The target is a TIGR03067 domain-containing protein from Brevundimonas, possibly a single domain of it: MFASIIASVALALATPPNFQDASRDISAKHEQAPLAGRWTGVMGLGDTEHPINLWFDPDERAGRFQIIGLTSDRNPIQSVTRRGDIVTFTLPSNPVHEFRGTINGARLTGTVRIGGSSNRFSVQRVR

The starting binder is an antibody Fv: VH: QVQLQQSGAELSKPGASVKMSCKASGYTFDDPDIHWIKQRPGQGLEWIGYIESEFDEIEYNQNFKDKATLTADKSSSTAYMELSSLTSEDSAVYYCARNNYLFQYWGQGTTLTVSS VL: DIQLTQSPSSLAVSAGDNVTMSCKSSQSLLDHWFNKYLLAWYQQKPGQSPKLLIYWASTRYSGVPDRFTGSGSGTDFTLTISRVQVEDLAIYYCHQSFDGHTFGGGTKLEIK

Backbone model:
């Protein structure tokens, strides 16, 4: 806590502007937030919200889904695709449950379509 | 509190087109789904389709794909439906409804009368 | 295309009576993931927009009186209104959201 303050002051005076601009403003096309790993949050079900877990495999092509307290953690996620910050995936269910969301840093938010109806979901990366 | 305010009654001639609106308030327009439902006098409810503005998704009931065109304006939180090539069969009340797993929020309806 | 057939098309009862109406689906509406039927009931009073009463076949929407009861399984669903009140005069629609959206033809309830 206290040591960081001293180091920050010294660095700010010595840091050339180009160094900060170069490290942050290099336009690497598509700095994508990672999808792989565990995410936890809520999904709307009817007029209530229910806690959920999501896991995406390291290759980001599959994973697992859990409704906390209601299902096991072995339910597969299929058809994971990502185009930029938009992520889509499905549960192999009938009707199919289709998730579509926007990843923004440690947050993934969007909609789940269950048959003809949709609801919201919001999850945050777990460290 | 979510509210859906629809445009006023329309009187149109056969063969014309009409565009009606549904303005959402009480939340940001990034709620994904606005659905449109037709009700002819003395008849039941018929789903037309939805427009979802966050991901630009549109789906139509097959019976309406050549009749209805759905659009939206995010800046004004307004969804639109245009009905083309009007006939007397298009005379009805048209509702917009928000789908958040359920149709719990409905507009007041727009009455369309098609007469010569 | 999922078809919903409601019966009867209309009925008239006295205030205080119990009423049962039917909705039959051309196929199962069961979501196996949640073990819920994707079947809802709406009330439409004269001159008003529809209002949600029941979802998942038997779950009351917030604020709906407990005299409204949904039940059923498979393809056969019922709405029961106990101790019918004068303000229950309406048309009642069932609705499926398993594949697209379909409404039944409605059951008109009149109070003598």
């Amino acid at each position: 806590m206290f040591a960081s303050i001293i180091a920050s002051v010294a660095l700010a005076l010595a840091t050339p502007p180009n160094f900060q601009d170069a490290s942050r403003d290099i336009s690497a096309k598509h700095e994508q937030a990672p999808l792989a790993g565990r995410w936890t949050g809520v999904m709307g079900l009817g007029d209530t919200e229910h806690p959920i877990n999501l896991w995406f495999d390291p290759d980001e092509r599959a994973g697992r889904f859990q409704i906390i307290g209601l299902t096991s953690d072995r339910n597969p996620i299929q058809s994971v695709t990502r185009r930029g910050d938009i992520v889509t995936f499905t549960l192999p269910s009938n009707p199919v449950h289709e998730f579509r969301g926007t990843i923004n840093g440690a947050r993934l938010t969007g909609t789940v379509r269950i048959g003809g109806s949709s609801n919201r979901f919001s999850v945050q990366r777990v460290r | 509190q979510v509210q859906l305010q629809q445009s006023g009654a329309e009187l149109s001639k056969p063969g014309a087109s009409v565009k009606m609106s549904c303005k959402a308030s009480g939340y940001t327009f990034d709620d994904p789904d606005i659905h449109w439902i037709k009700q002819r006098p003395g008849q039941g409810l018929e789903w037309i389709g939805y427009i979802e503005s966050e991901f630009d998704e549109i789906e139509y009931n097959q019976n309406f794909k050549d009749k209805a065109t759905l659009t939206a304006d995010k800046s004004s939180s307004t969804a639109y439906m245009e009905l083309s090539s009007l006939t007397s069969e298009d005379s009805a009340v048209y509702y917009c409804a928000r789908n958040n797993y359920l149709f719990q929020y409905w507009g007041q309806g727009t009455t369309l009368t098609v007469s010569s | 295309d999922i078809q919903l057939t409601q019966s009867p098309s209309s009925l008239a009862v006295s205030a205080g009576d119990n009423v049962t109406m039917s909705c039959k689906s051309s196929q199962s509406l069961l979501d196996h993931w949640f073990n819920k039927y994707l079947l809802a009931w709406y009330q439409q009073k004269p001159g008003q927009s529809p209002k949600l009463l029941i979802y998942w076949a038997s779950t009351r929407y917030s604020g709906v009186p407990d005299r409204f009861t949904g039940s059923g399984s498979g393809t056969d669903f019922t709405l029961t209104i106990s101790r019918v009140q004068v303000e229950d005069l309406a048309i009642y629609y069932c609705h499926q959201s398993f594949d697209g959206h379909t409404f039944g033809g409605g059951t008109k309830l009149e109070i003598k």

The site spans strands and loops of the target, including Leu45 to Asp47, a largely hydrophobic patch around Phe65, Ile67 and Leu91, the Ser93 to Pro95 loop, and the stretch from Arg113 to Arg120. Binder residues carry H: for the heavy chain or L: for the light, and target residues have no prefix. Numbering runs sequentially along each chain. All structures and binding effects here come from computation rather than experiment.

Q: What do H:N100T and L:F98P do to the starting design?

A: Predicted affinity decreases. In CDR-L3, L:Phe98 lies against Asn94 and Pro95, whereas proline reaches only Pro95. H:Thr100 grazes the target much as asparagine did, but neighbouring H:Asn99 loses its hydrogen bond to Ser118. Either mutation could be responsible, and neither is kept.

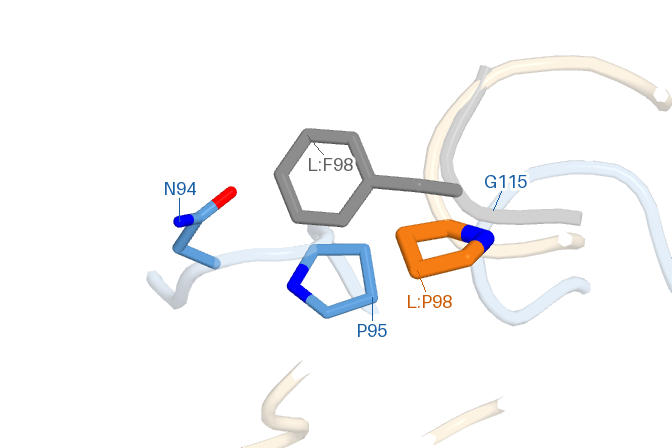
L:F98P near Asn94 and Pro95, with the old side chain gray, the new one orange and target residues blue. Each close-up shows one of several predicted models, with close polar atoms joined by dashes; the text counts only contacts that most of the models share.

Q: How does the starting design respond to H:D33N, H:Y101G, L:W33F and L:L38F?

A: Predicted affinity is about the same. Neutralizing H:Asp33 removes its salt bridge to Arg113, though H:Glu59 forms one instead. H:Gly101 retains the backbone bond to Ser118, L:Phe33 occupies the hydrophobic patch, and position L:38 shifts its contact from Pro95 to Ile114. Gains and losses may cancel. The starting design remains the running best.

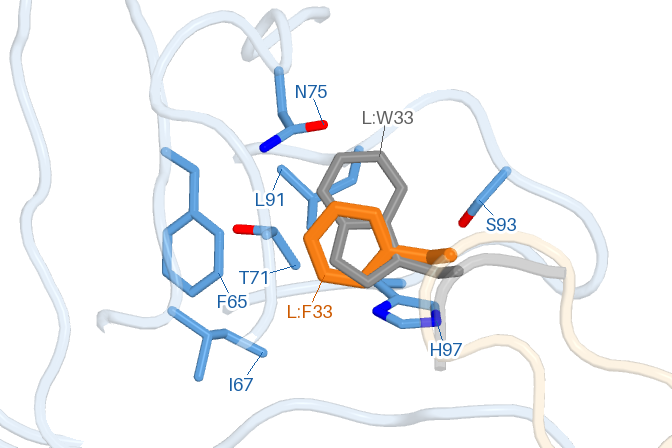
L:W33F among Phe65, Ile67, Thr71, Asn75, Leu91 and His97.

Q: What about L:W33F alone?

A: Predicted affinity increases, making this the running best. The smaller CDR-L1 ring keeps tryptophan's contacts with Phe65, Ile67, Asn75, Leu91 and His97, and trades Ser93 for Thr71. Next door, L:His32 gains a backbone hydrogen bond to Asn94, suggesting that phenylalanine lets the loop settle closer.

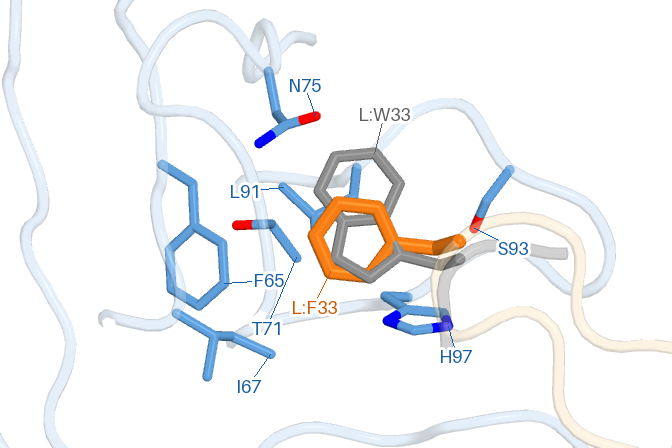
L:W33F with Phe65, Ile67, Leu91, Ser93 and His97 around it.

Q: How does H:N99Y fare?

A: The design's predicted affinity decreases, so the mutation is dropped. In CDR-H3, H:Asn99 hydrogen-bonds to Ser117 and the Ser118 backbone, while tyrosine merely rests against Ser117. The H:Asp33 salt bridge to Arg113 also disappears. The bulky ring probably displaces its surroundings.

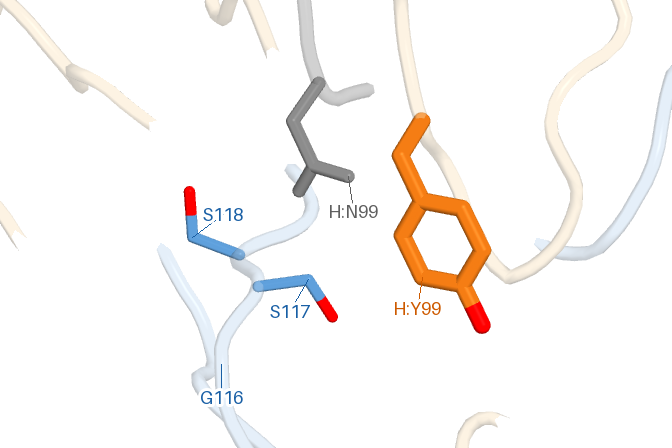
H:N99Y beside Gly116, Ser117 and Ser118.

Q: What follows from L:H32T with L:S97D?

A: Predicted affinity increases, and both mutations join the running best. Each position keeps its backbone hydrogen bond and adds one through its side chain: L:Thr32 to the Asn94 backbone, and L:Asp97 to Ser117. Short polar groups seem to suit these exposed partners, although the credit cannot be divided.

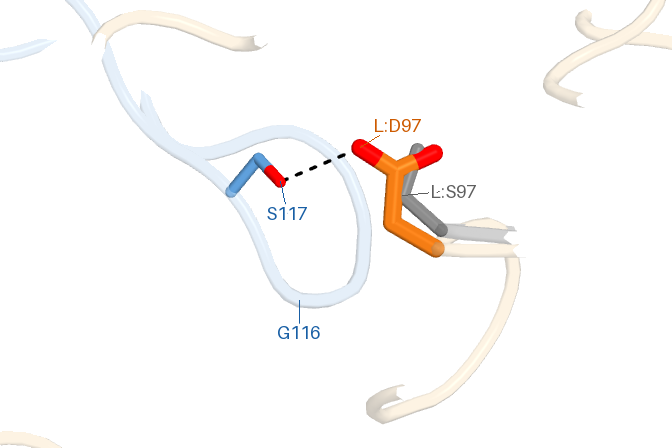
L:S97D next to Gly116 and Ser117.

Q: What is the effect of L:K36L?

A: There is no clear change in predicted affinity. Neither lysine nor leucine makes steady contact with the target from this CDR-L1 position, and contacts elsewhere show a mix of gains and losses. The running best stands.

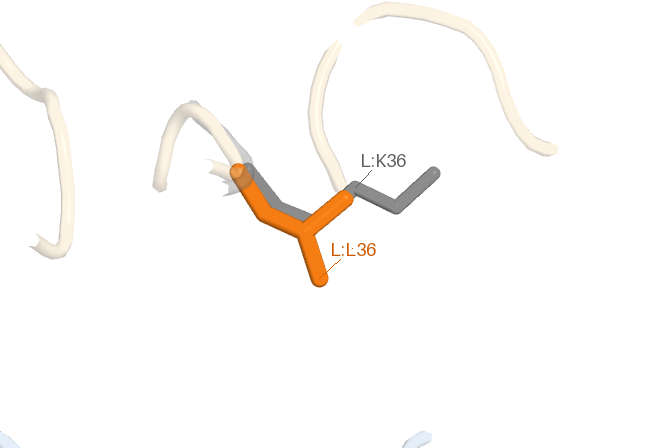
L:K36L, with no target residue near enough to draw.

Q: What happens with H:E54Y and H:F55N in CDR-H2?

A: Predicted affinity holds about level. H:Tyr54 gives up glutamate's salt bridge to Arg120 but lies against that residue and hydrogen-bonds to Thr109. H:Asn55 covers less of the strand than phenylalanine, yet bonds to Thr111. One set of interactions apparently substitutes for another, and the pair is not kept.

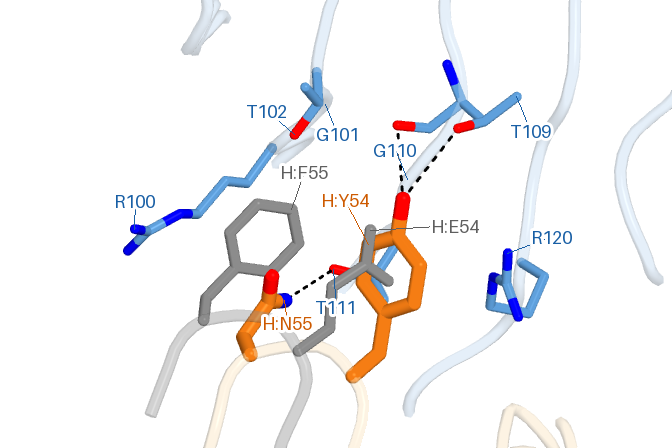
H:E54Y and H:F55N near Arg100, Thr109, Thr111 and Arg120.

Q: How do H:P32Y, H:E52L, L:F34L and L:K36L perform together?

A: Predicted affinity increases, and all four enter the running best. H:Tyr32 lies against Arg120, where proline made no steady contact, and adjacent H:Asp31 gains a salt bridge and a backbone hydrogen bond to that arginine. H:Leu52 only brushes Thr111 and Arg113. L:Leu34 keeps His97 and reaches Leu45, giving up Met43, Ile67 and Ile114, while L:Leu36 stays clear of the target. The new hold on Arg120 is a plausible cause, but is not isolated.

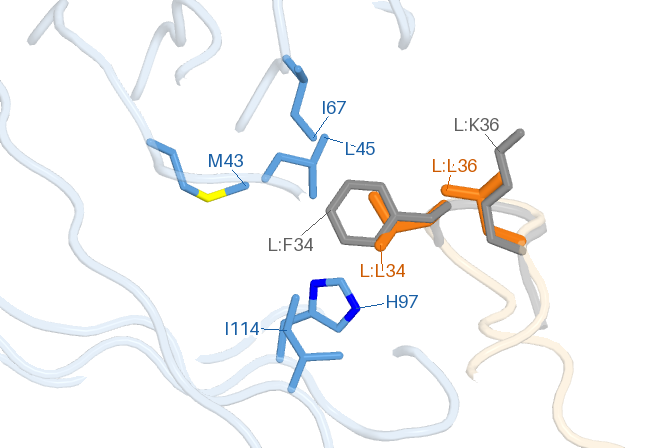
L:F34L and L:K36L, shown with Met43, Leu45, Ile67, His97 and Ile114.

Q: What comes of H:E54I and L:D31V?

A: Predicted affinity stays much the same, so neither is retained. Isoleucine cannot form the salt bridge to Arg120. L:Val31 loses aspartate's hydrogen bond to His97 but sits against Pro95 and Ile114, and its neighbours bond to Ser93. These additions may offset the lost polar contacts.

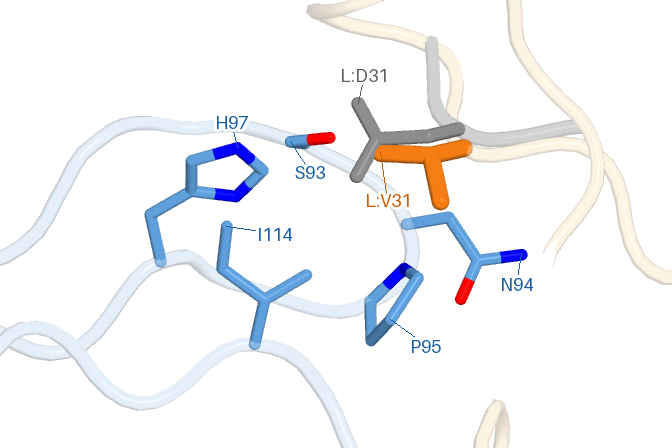
L:D31V near Ser93, Pro95, His97 and Ile114.

Q: How does H:N99S compare with the running best?

A: It leaves predicted affinity essentially unchanged and is set aside. Serine makes no steady target contact, so asparagine's bonds to Ser117 and Ser118 vanish, while the H:Tyr101 backbone picks up Ser117. This suggests that tyrosine's earlier problem at H:99 was bulk more than missing hydrogen bonds.

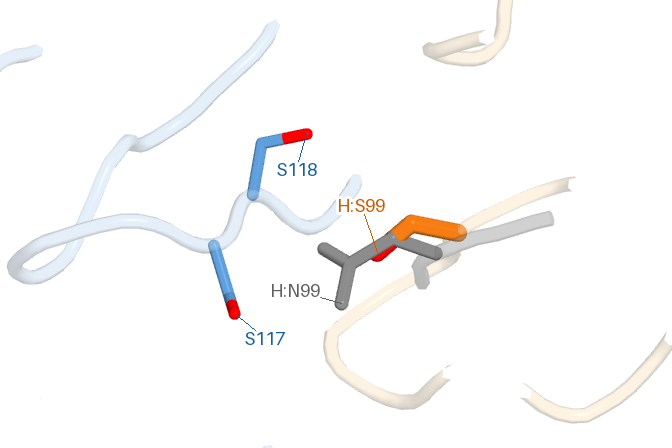
H:N99S alongside Ser117 and Ser118.

Q: What results from H:Y32W, H:D33N, H:N100L and L:F98I?

A: Predicted affinity decreases, and the set is discarded. H:Trp32 leaves Arg120, and H:Asp31 loses its backbone bond there. H:Asn33 gives up Arg113, H:Leu100 loses the backbone bond to Asn119, and L:Ile98 touches Pro95 without Asn94. With losses this widespread, no single mutation can be blamed.

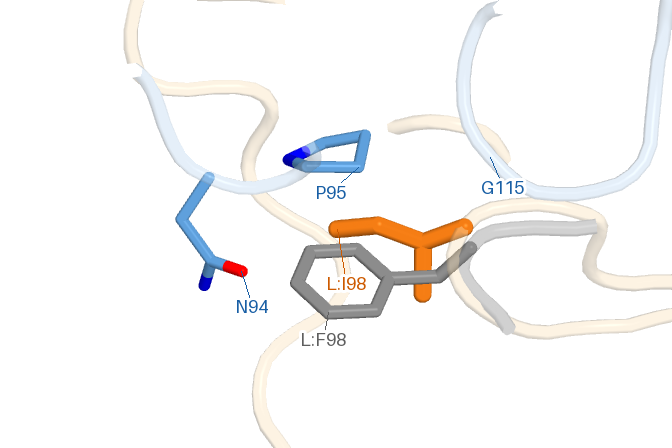
L:F98I by Asn94, Pro95 and Gly115.

Q: Where do H:Y32G, H:F55W, H:E57M and L:Y61F leave the design?

A: Its predicted affinity is about the same, and the running best stays. H:Gly32 no longer touches Arg120, and H:Met57 lacks glutamate's salt bridges to Arg100 and Arg113. H:Trp55 preserves the packing on Ile86, Arg100 and Gly101 and adds a hydrogen bond to Thr111, while L:Phe61 still meets Asp47. The contacts do not fully explain why the losses cost so little.

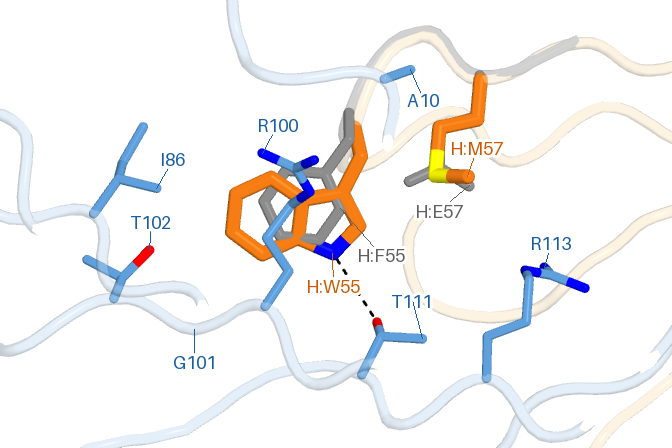
H:F55W and H:E57M near Ile86, Arg100, Thr111 and Arg113, with the old binder overlaid on the new pose.

Q: What do H:D33H, H:E54Y, L:F33N and L:Y61N bring?

A: They bring a decrease in predicted affinity and are not carried forward. H:His33 keeps Ser118 but loses Arg113, and H:Tyr54 loses Arg120. L:Asn33 hydrogen-bonds to Asn75 but leaves Phe65, Ile67 and Leu91, and L:Asn61 hardly reaches Asp47. The decrease may reflect these losses accumulating.

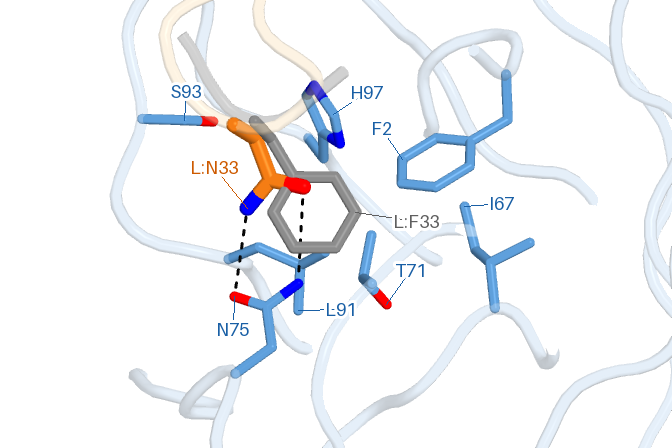
L:F33N with Ile67, Asn75, Leu91, Ser93 and His97.

Q: What does H:N100S do by itself?

A: Predicted affinity barely moves, and asparagine stays. The backbone bond to Asn119 disappears, leaving serine in only glancing contact with Gly46, Ser118 and Asn119. That bond seems to contribute little.

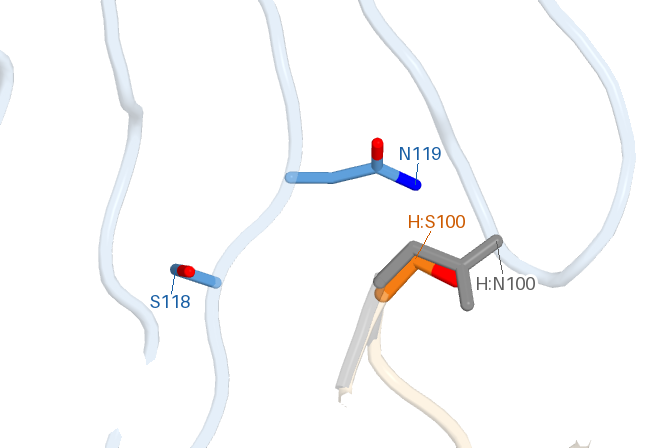
H:N100S close to Ser118 and Asn119.

Q: How do H:Y101D and L:F33D fare as a pair?

A: The pair gives about the same predicted affinity and is not adopted. H:Asp101 loses Ile114, keeps the backbone bond to Ser118, and adds hydrogen bonds to Gly46 and Asn119. L:Asp33 bonds to Asn75 and touches His97 but abandons the hydrophobic residues. The new bonds may compensate, so the ring at L:33 does not look indispensable.

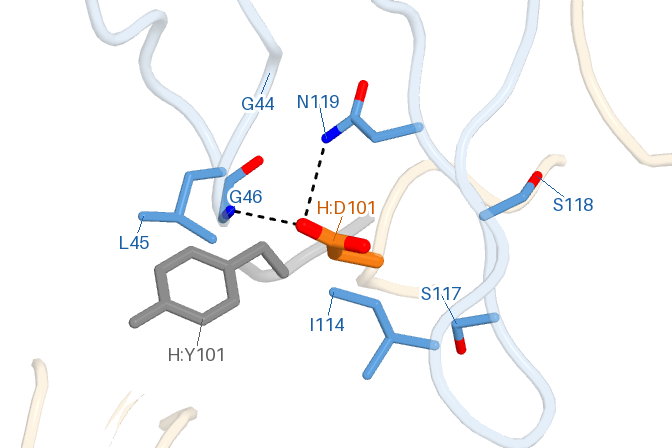
H:Y101D among Gly46, Ile114, Ser118 and Asn119.

Q: What is the outcome of H:D33P?

A: Predicted affinity is little changed, and aspartate is retained. Proline loses both the salt bridge to Arg113 and the hydrogen bond to Ser118. H:Glu59 pairs with Arg113 instead, as in the other H:33 variants, so this arginine can apparently change acidic partners.

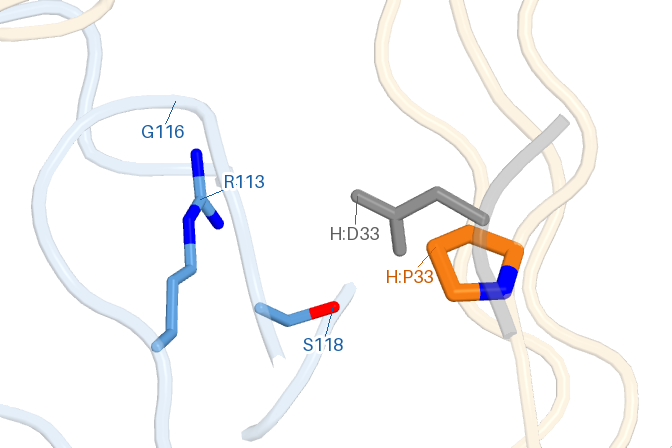
H:D33P near Arg113, Gly116 and Ser118.

Q: What about H:Y101T?

A: Again, predicted affinity is about the same, and the running best stands. Threonine loses Ile114 but touches Gly46 and hydrogen-bonds to Ser117 and Asn119. The backbone bond to Ser118 persists, as with glycine and aspartate, suggesting that the main chain matters more here than the ring.

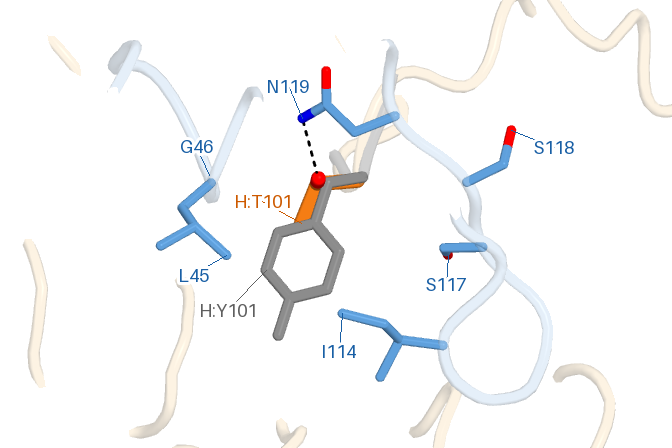
H:Y101T with Gly46, Ile114, Ser117, Ser118 and Asn119.

The best design overall carries H:P32Y, H:E52L, L:H32T, L:W33F, L:F34L, L:K36L and L:S97D. Its predicted affinity is far higher than the starting design's, and its interface is modelled with confidence.

Its sequence is: VH: QVQLQQSGAELSKPGASVKMSCKASGYTFDDYDIHWIKQRPGQGLEWIGYILSEFDEIEYNQNFKDKATLTADKSSSTAYMELSSLTSEDSAVYYCARNNYLFQYWGQGTTLTVSS VL: DIQLTQSPSSLAVSAGDNVTMSCKSSQSLLDTFLNLYLLAWYQQKPGQSPKLLIYWASTRYSGVPDRFTGSGSGTDFTLTISRVQVEDLAIYYCHQDFDGHTFGGGTKLEIK

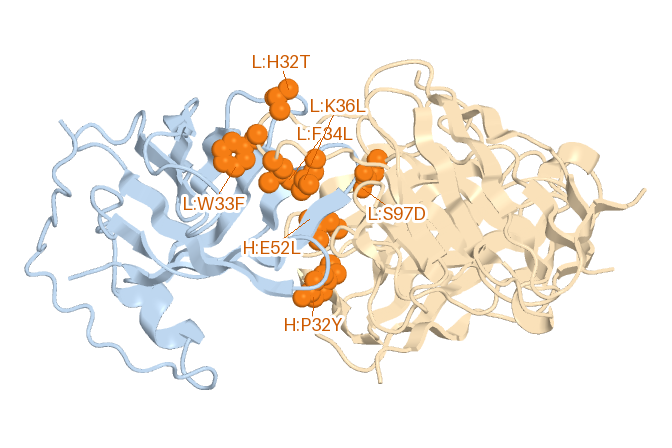
The whole final complex, with the target pale blue, the binder pale orange and side chains that differ from the start as orange spheres.

Against this target, the predictions favor phenylalanine over tryptophan at L:33, facing Phe65, Ile67 and Leu91. This is the only gain traced to a single mutation. They also favor short polar side chains, L:Thr32 and L:Asp97 together, bonding to Asn94 and Ser117. H:Tyr32 beside H:Asp31 at Arg120, and L:Leu34 at Leu45 and His97, belong to a favored combination, though their separate contributions are unknown.

Acidic residues meet Arg100, Arg113 and Arg120, but individual salt bridges appear replaceable. CDR-H3 holds Ser118 through the backbone of H:101, which tolerates varied side chains, while H:99 suits a small one such as asparagine or serine.

The predictions argue against a bulky ring at H:99 and against removing several polar and packing contacts at once. Keeping L:Phe98 against Asn94 and Pro95 is also prudent: both replacements appear in designs with decreased predicted affinity, although each came with other mutations.